The surface this nanobody covers is a patch of helices and loops on a putative aminopeptidase protein from Gammaproteobacteria. A tryptophan and a histidine sit side by side in one loop, and the surrounding stretches supply a leucine, a tyrosine and several arginines.

The target: MEEKTIVPDNYPELRLVCWHRDPKKPITEEQAFGIYERNWRYIDTEKLSGSEKALINRLTKQYGSGVING

The starting nanobody: QVQLQESGGGLVQAGGSLRLSCAVSGSLSSLSGVGWYRQAPGKQREFVASIRSDGGTLYRDSVKGRFTISRDNAKNTVYLQMNSLKPEDTAVYYCNAARYEDDDEDNYDDYWGQGTQVTVSS

Computed backbone of the complex, before any changes:
Amino acid sequence: MEEKTIVPDNYPELRLVCWHRDPKKPITEEQAFGIYERNWRYIDTEKLSGSEKALINRLTKQYGSGVING
Amino acid sequence: QVQLQESGGGLVQAGGSLRLSCAVSGSLSSLSGVGWYRQAPGKQREFVASIRSDGGTLYRDSVKGRFTISRDNAKNTVYLQMNSLKPEDTAVYYCNAARYEDDDEDNYDDYWGQGTQVTVSS
């Protein structure tokens, strides 16, 4: 499989929780999942956009076996 | 290791201003960045603003235009200037810092201060 990339600046919560990185620099999907999981306690899931919810759900299934453990 | 000490919190009327300081033990220039989070009673801790070592800044939309983050490397201190304060800004404000291990953005330590209370009365 070719590795897909995520640009954090396109996702409102992701860009904030990885603020120490350049938000325009692409990261891998596995990296994105790790950032979401490490920072889960700082993410208000009720404020997530539909596209960001869809991303998180997909990453969780692919990299977290359906579980996000923040 | 890195230690962070917040100061500058207090009670202020709505529309007022406060400047928070985060004093960094050791060298501020060795950190990947410094940011501020806040936590209101009964709510999740949330990101507020950050400044990276390259000078890049980032703000949560609700504070953009009212808050300004800056740093003074000579004093090893990061500041959060908070203007036009609203009761909704009432929270404990925490300084947070990141340092990459071996220049690896995926392998970093983070550090937290003990927090400083900001209370904005109407």

All structures and binding outcomes here are computed, not measured. At the start, the binder's framework and second binding loop, CDR2, cover target Leu16 and Trp19, and the framework also meets target Tyr42. The acidic CDR3 faces target His20, Arg21 and Arg38. Each design is built from, and compared with, the best so far: the working design.

We begin with binder mutation Tyr108Ala, and the predicted verdict is strongly detrimental. This CDR3 tyrosine lies against target His20 and Arg38, hydrogen-bonding to the arginine through both side chain and backbone. Alanine keeps none of that, and binder Tyr100 and Glu105 lose hydrogen bonds too, suggesting that the ring helps position the loop.

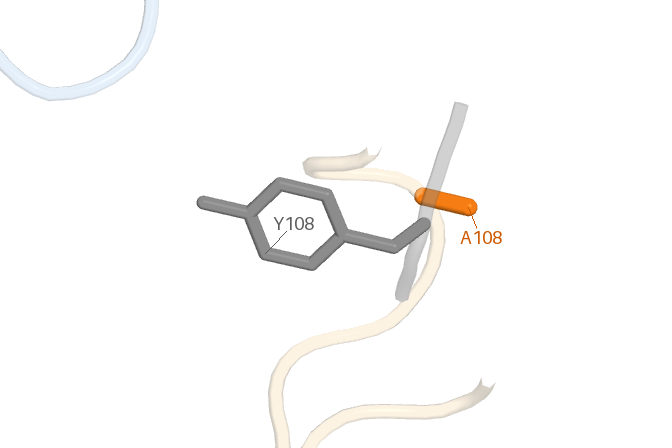
Tyr108Ala, with the old binder laid onto the new pose; old side chains are gray, new ones orange and target residues blue, though none is near enough to draw here. Only one of the repeated predictions is pictured each time, with dashes for its possible hydrogen bonds; only those that persist from model to model count as bonds in the text.

Next come Arg52Phe and Asp110Glu, and the result is a much looser predicted binder. In the working design, Arg52 of CDR2 rests on target His20 and Arg21, while Asp110 of CDR3 forms a salt bridge with target Arg38. The mutant cannot be placed reliably, and the two effects cannot be separated.

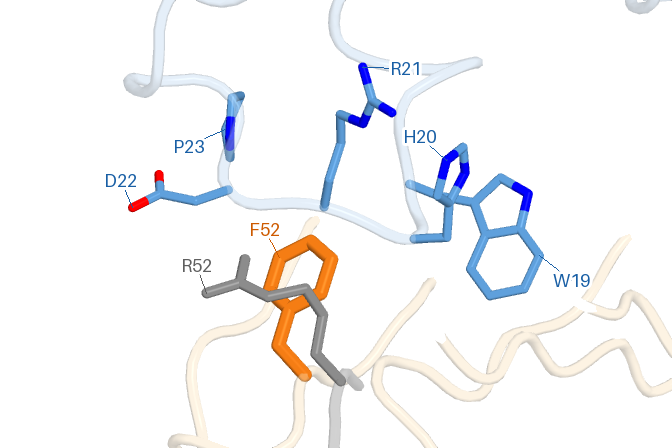
Arg52Phe beside target Trp19 through Pro23.

Our model estimates that Leu58Phe with Tyr108Leu sharply diminishes binding. Binder Leu58, in CDR2, ordinarily touches target Arg15, Leu16 and Trp19. No trustworthy pose emerges, though leucine at 108 lacks the ring and hydroxyl that tyrosine offers target Arg38.

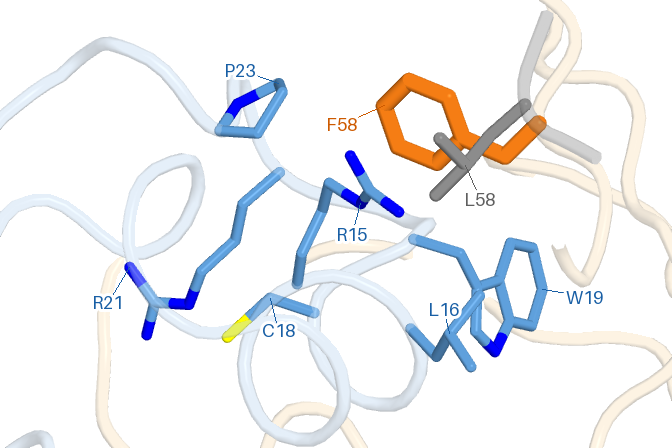
Leu58Phe near target Arg15, Leu16 and Trp19.

Where Glu105Tyr is made, predicted affinity falls. This CDR3 glutamate forms salt bridges with target Arg21 and Lys25, whereas tyrosine leans on target Arg21, Gln31 and Ile35. Binder Asp106 also loses its bridge to Arg21, so the new packing seems a poor trade for charge pairing.

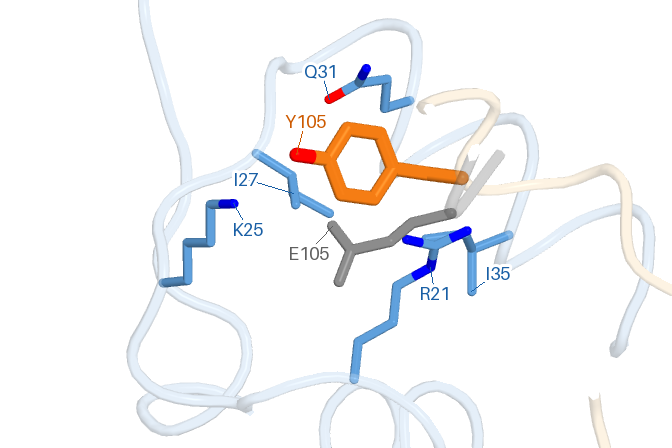
Glu105Tyr among target Arg21, Lys25, Gln31 and Ile35.

For Gly33Ser, in CDR1, the computed verdict is a large loss. Glycine only grazes target Trp19, while serine presses on both Trp19 and His20. Contacts appear elsewhere, but binder Arg60 loses its salt bridge to target Glu13, and binder Leu58 leaves target Leu16. Even a small side chain here may shift how the nanobody sits.

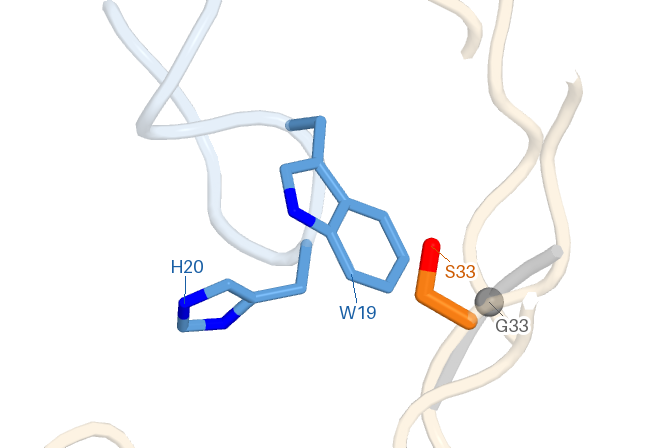
Gly33Ser beside target Trp19 and His20.

Gly33Met and Tyr108Gln are evaluated together, and the design is expected to bind far more loosely. It has no dependable pose. Crowding near target Trp19 and losing the ring against target His20 and Arg38 are both plausible causes.

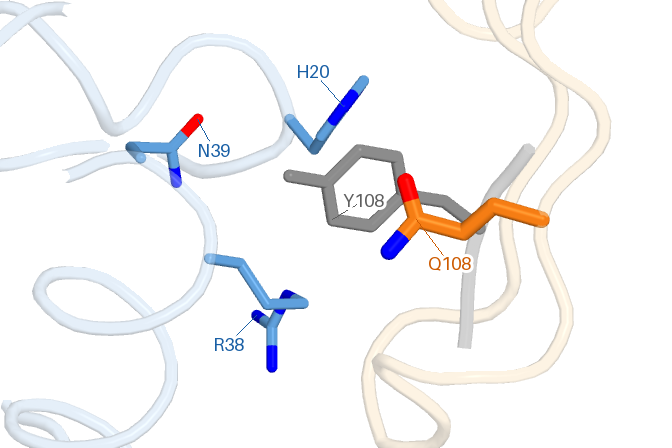
Tyr108Gln with target His20, Arg38 and Asn39.

The model estimates that Arg52Leu with Tyr108Gln greatly weakens binding. Both original side chains lie against target His20, so that residue may lose support twice over, but the new arrangement is too uncertain to tell.

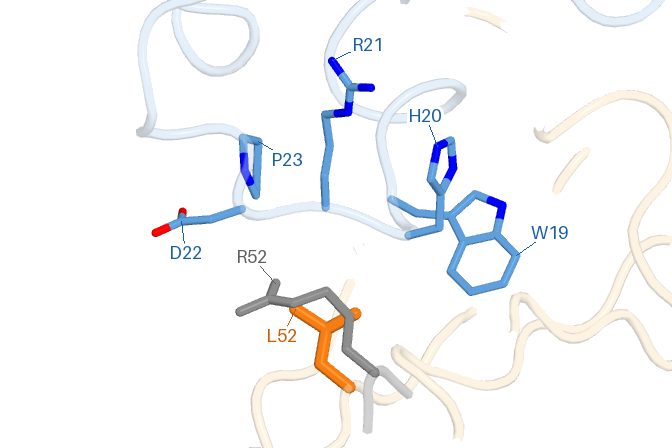
Arg52Leu alongside target Trp19 through Pro23.

With Gly35Ser, predicted affinity climbs. The CDR1 glycine hardly reaches target Trp19, but serine settles against it, as does binder Arg52. Filling a small gap beside the tryptophan apparently outweighs a lost salt bridge between binder Glu105 and target Lys25. This becomes the working design.

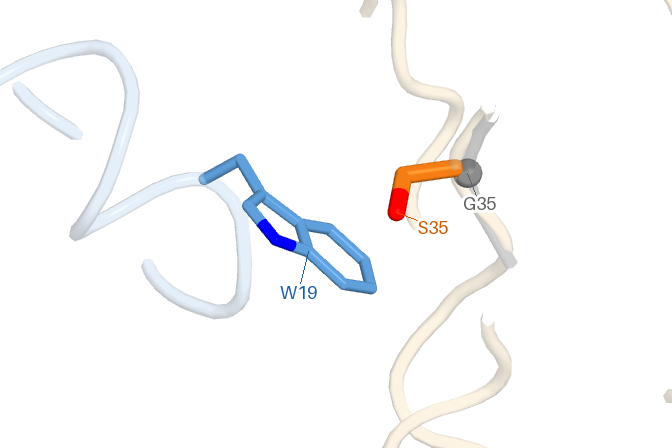
Gly35Ser next to target Trp19.

For Ser35Phe with Tyr100Glu, the prediction is strongly unfavorable. Binder Ser35 touches target Trp19, and Tyr100 of CDR3 rests on target His20. The mutant finds no convincing pose. Phenylalanine may overfill the space that serine fits, while glutamate takes an aromatic partner from the histidine.

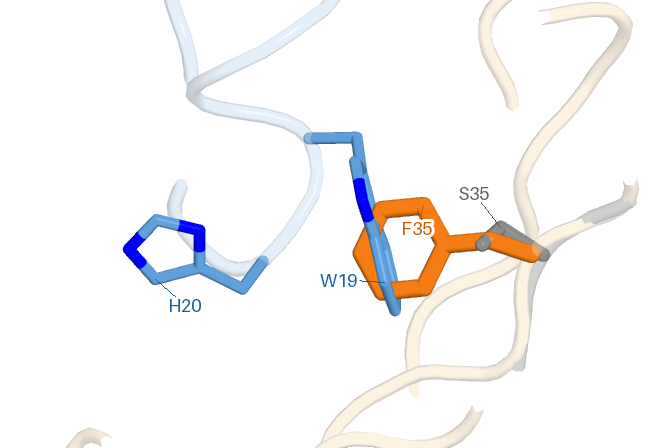
Ser35Phe laid onto the earlier design's pose, with target Trp19 and His20.

Now it is Arg52Phe alone under evaluation, and the modelled binder is far looser. The arginine runs along target Trp19, His20, Arg21 and Asp22. With phenylalanine the placement is unresolved, but a rigid, uncharged ring probably suits this largely polar loop less well than a flexible, charged chain.

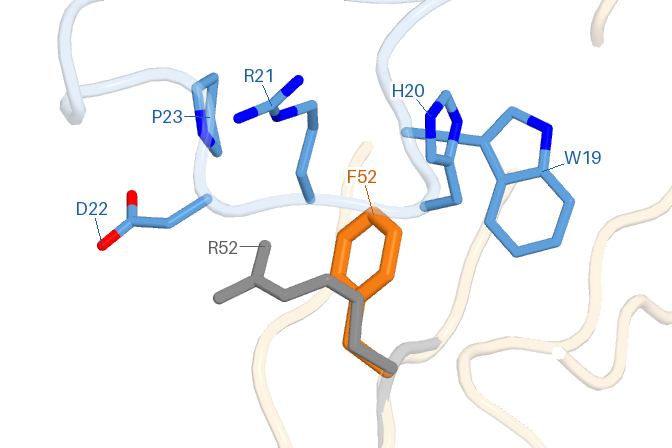
Arg52Phe laid onto the earlier pose, with target Trp19 through Pro23.

By our model's estimate, Tyr59Ile with Ala98Val reduces binding. In CDR2, isoleucine loses the tyrosine's faint contact with target Arg15 and Leu16. In CDR3, valine keeps alanine's contact with target Trp19 and adds His20. These contacts do not readily explain the decline.

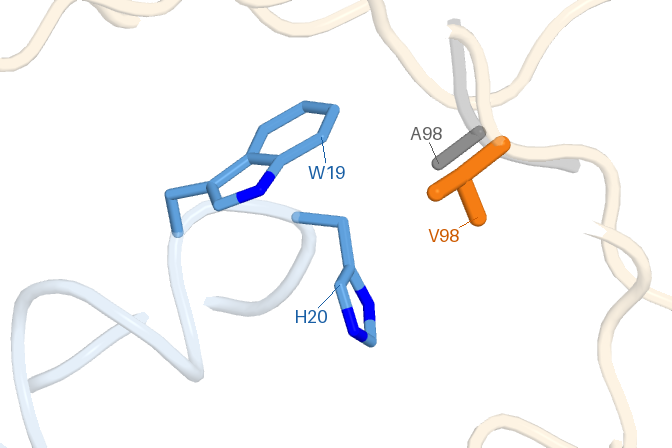
Ala98Val beside target Trp19 and His20.

Where Arg52Phe and Leu58Ile are combined, expected affinity drops steeply. The leucine had covered target Arg15 and Trp19, and no credible pose shows what replaces it. Arg52Phe is very damaging alone, so we learn little about isoleucine.

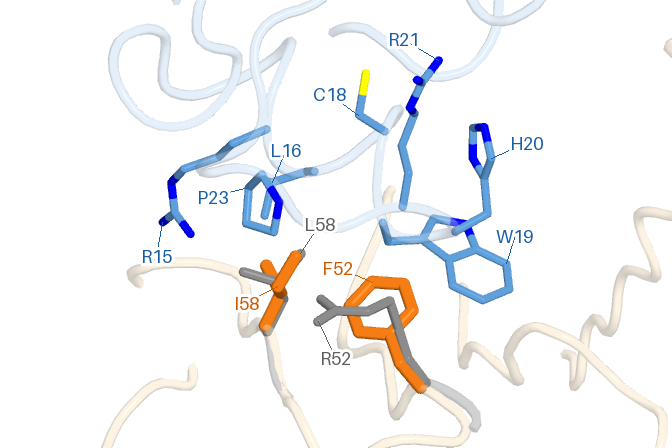
Arg52Phe and Leu58Ile laid onto the earlier pose, near target Arg15, Trp19, His20 and Arg21.

On Val34Phe, in CDR1, the predicted verdict is beneficial. Both side chains merely brush target Trp19, although binder Leu58 now reaches target Pro23. Any benefit is probably indirect, perhaps through how the binder's loops are supported. Phe34 joins Ser35 in the working design.

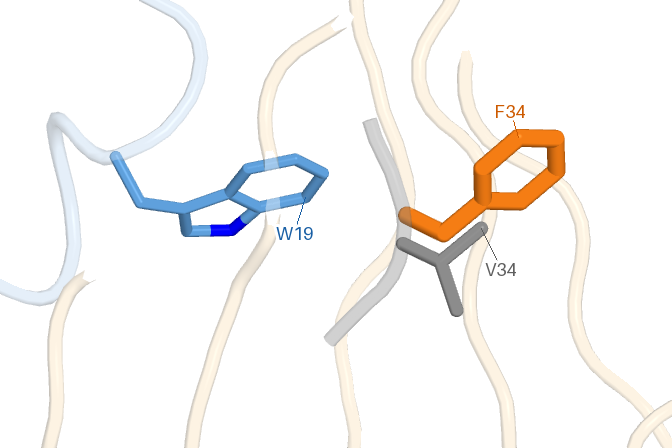
Val34Phe near target Trp19.

Glu105Tyr is evaluated on this new background, and it gives a looser predicted binder. Here the glutamate bridges to target Arg21 and Arg38 and hydrogen-bonds to His20, while tyrosine only skims target Gln31. Binder Asp103 also loses its bridge to Arg21. Again, this basic patch seems to prefer an acid.

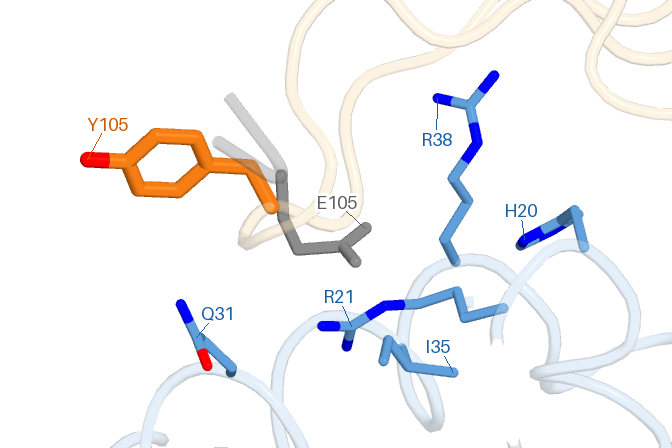
Glu105Tyr with target His20, Arg21, Gln31, Ile35 and Arg38.

The model estimates that Gly33Glu with Asp103Leu severely diminishes binding. One adds bulk and charge beside target Trp19; the other removes a CDR3 acid paired with target Arg21. Either could matter, and there is no reliable pose to consult.

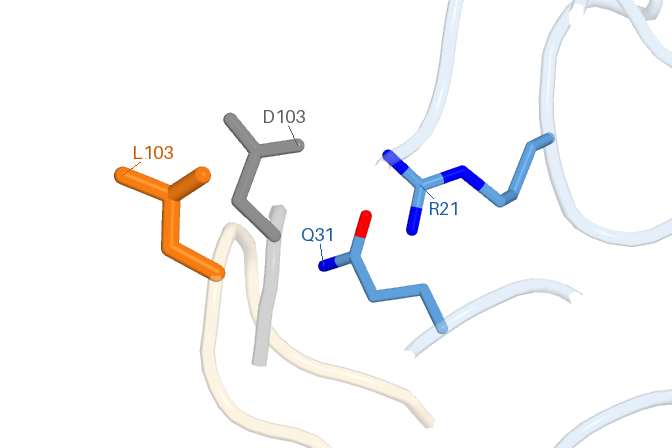
Asp103Leu laid onto the earlier pose, with target Arg21 and Gln31.

When Leu31Phe and Ala98Val are made together, computed affinity rises. Position 31, in CDR1, has no lasting target contact before or after. Valine again extends from target Trp19 to His20, and binder Tyr100 regains hydrogen bonds to that histidine, though binder Arg52 leaves Trp19. Because valine also appeared in a losing pair, its companion or background seems to matter, and neither mutation earns sole credit. Both are carried forward.

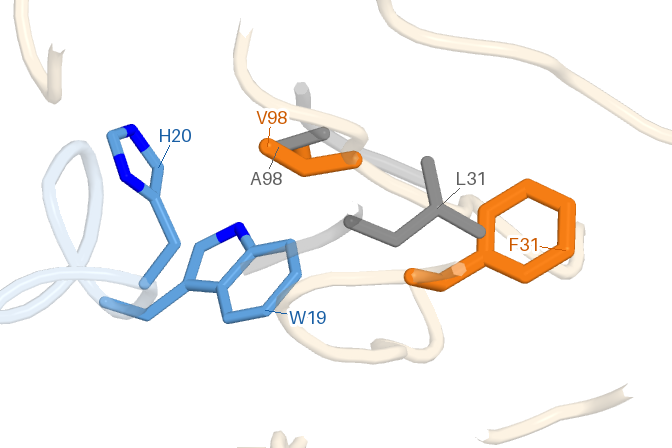
Ala98Val and Leu31Phe with target Trp19 and His20.

For Glu105Asn with Tyr108Phe, the modelled verdict is a heavy loss. Asparagine gives up the salt bridges to target Arg21 and Lys25. Phenylalanine still lies on target His20 and Arg38, but the hydrogen bonds to Arg38 vanish. Keeping the ring appears insufficient when these polar contacts go together.

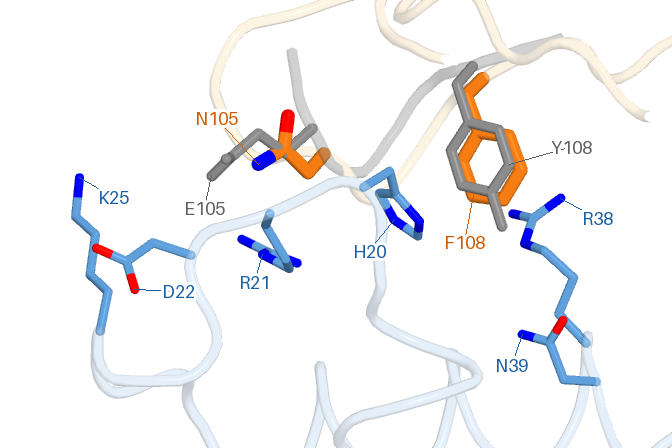
Tyr108Phe and Glu105Asn among target His20, Arg21, Lys25 and Arg38.

Leu58Phe is evaluated with Tyr108Arg, and the binder is predicted to be much looser. No clear pose results. Phenylalanine adds bulk where leucine meets target Trp19, and arginine could be repelled by target Arg38, the tyrosine's former partner.

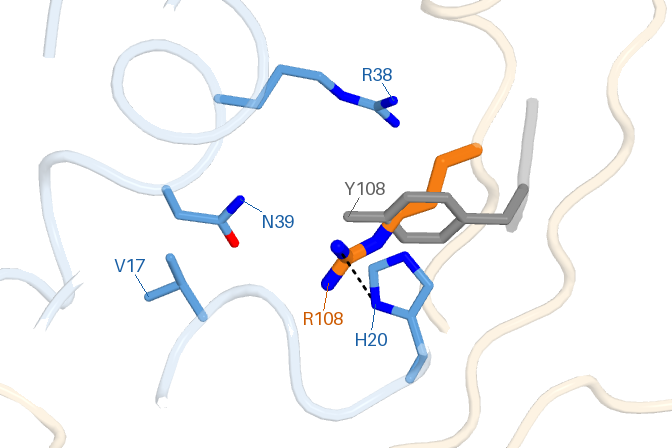
Tyr108Arg near target Val17, His20, Arg38 and Asn39.

The best design overall carries Leu31Phe, Val34Phe, Gly35Ser and Ala98Val. Its interface is modelled with confidence, and it is predicted to bind far better than the starting nanobody.

Its sequence: QVQLQESGGGLVQAGGSLRLSCAVSGSLSSFSGFSWYRQAPGKQREFVASIRSDGGTLYRDSVKGRFTISRDNAKNTVYLQMNSLKPEDTAVYYCNAVRYEDDDEDNYDDYWGQGTQVTVSS

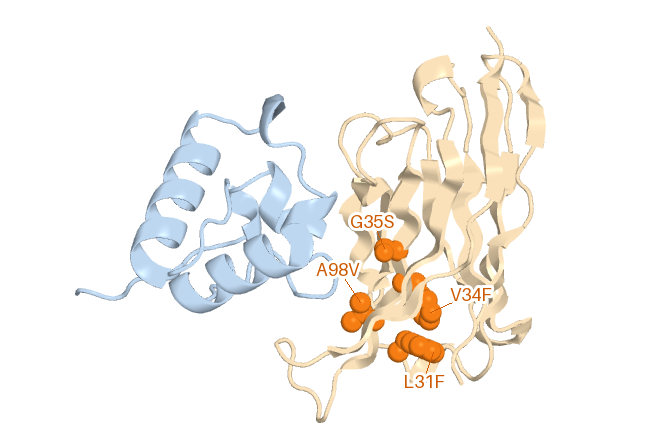
The final complex, with the target pale blue, the binder pale orange and the side chains that differ from the start as orange spheres.

So what does this target want? The predictions favor a close fit around its Trp19 and His20, with modest side chains such as binder Ser35 and Val98 among the larger Phe47, Arg52, Leu58 and Tyr100. They also favor binder Phe34, despite its minimal contact, and Phe31 in combination with Val98.

For target Arg21, Lys25 and Arg38, they favor an acidic CDR3, most clearly Glu105, accompanied by Asp106 and Asp110. Binder Tyr108 supplies both a ring and hydrogen bonds there. The framework contacts, never mutated here, complete the interface: binder Tyr37, Arg45 and Trp112 surround target Tyr42, while binder Arg60 and Asp61 pair with target Glu13 and Arg15.

In the binder, the predictions argue against adding a side chain at Gly33, making position 52 hydrophobic, removing the charge at 105 or replacing Tyr108, and more tentatively against a bulky residue at 35.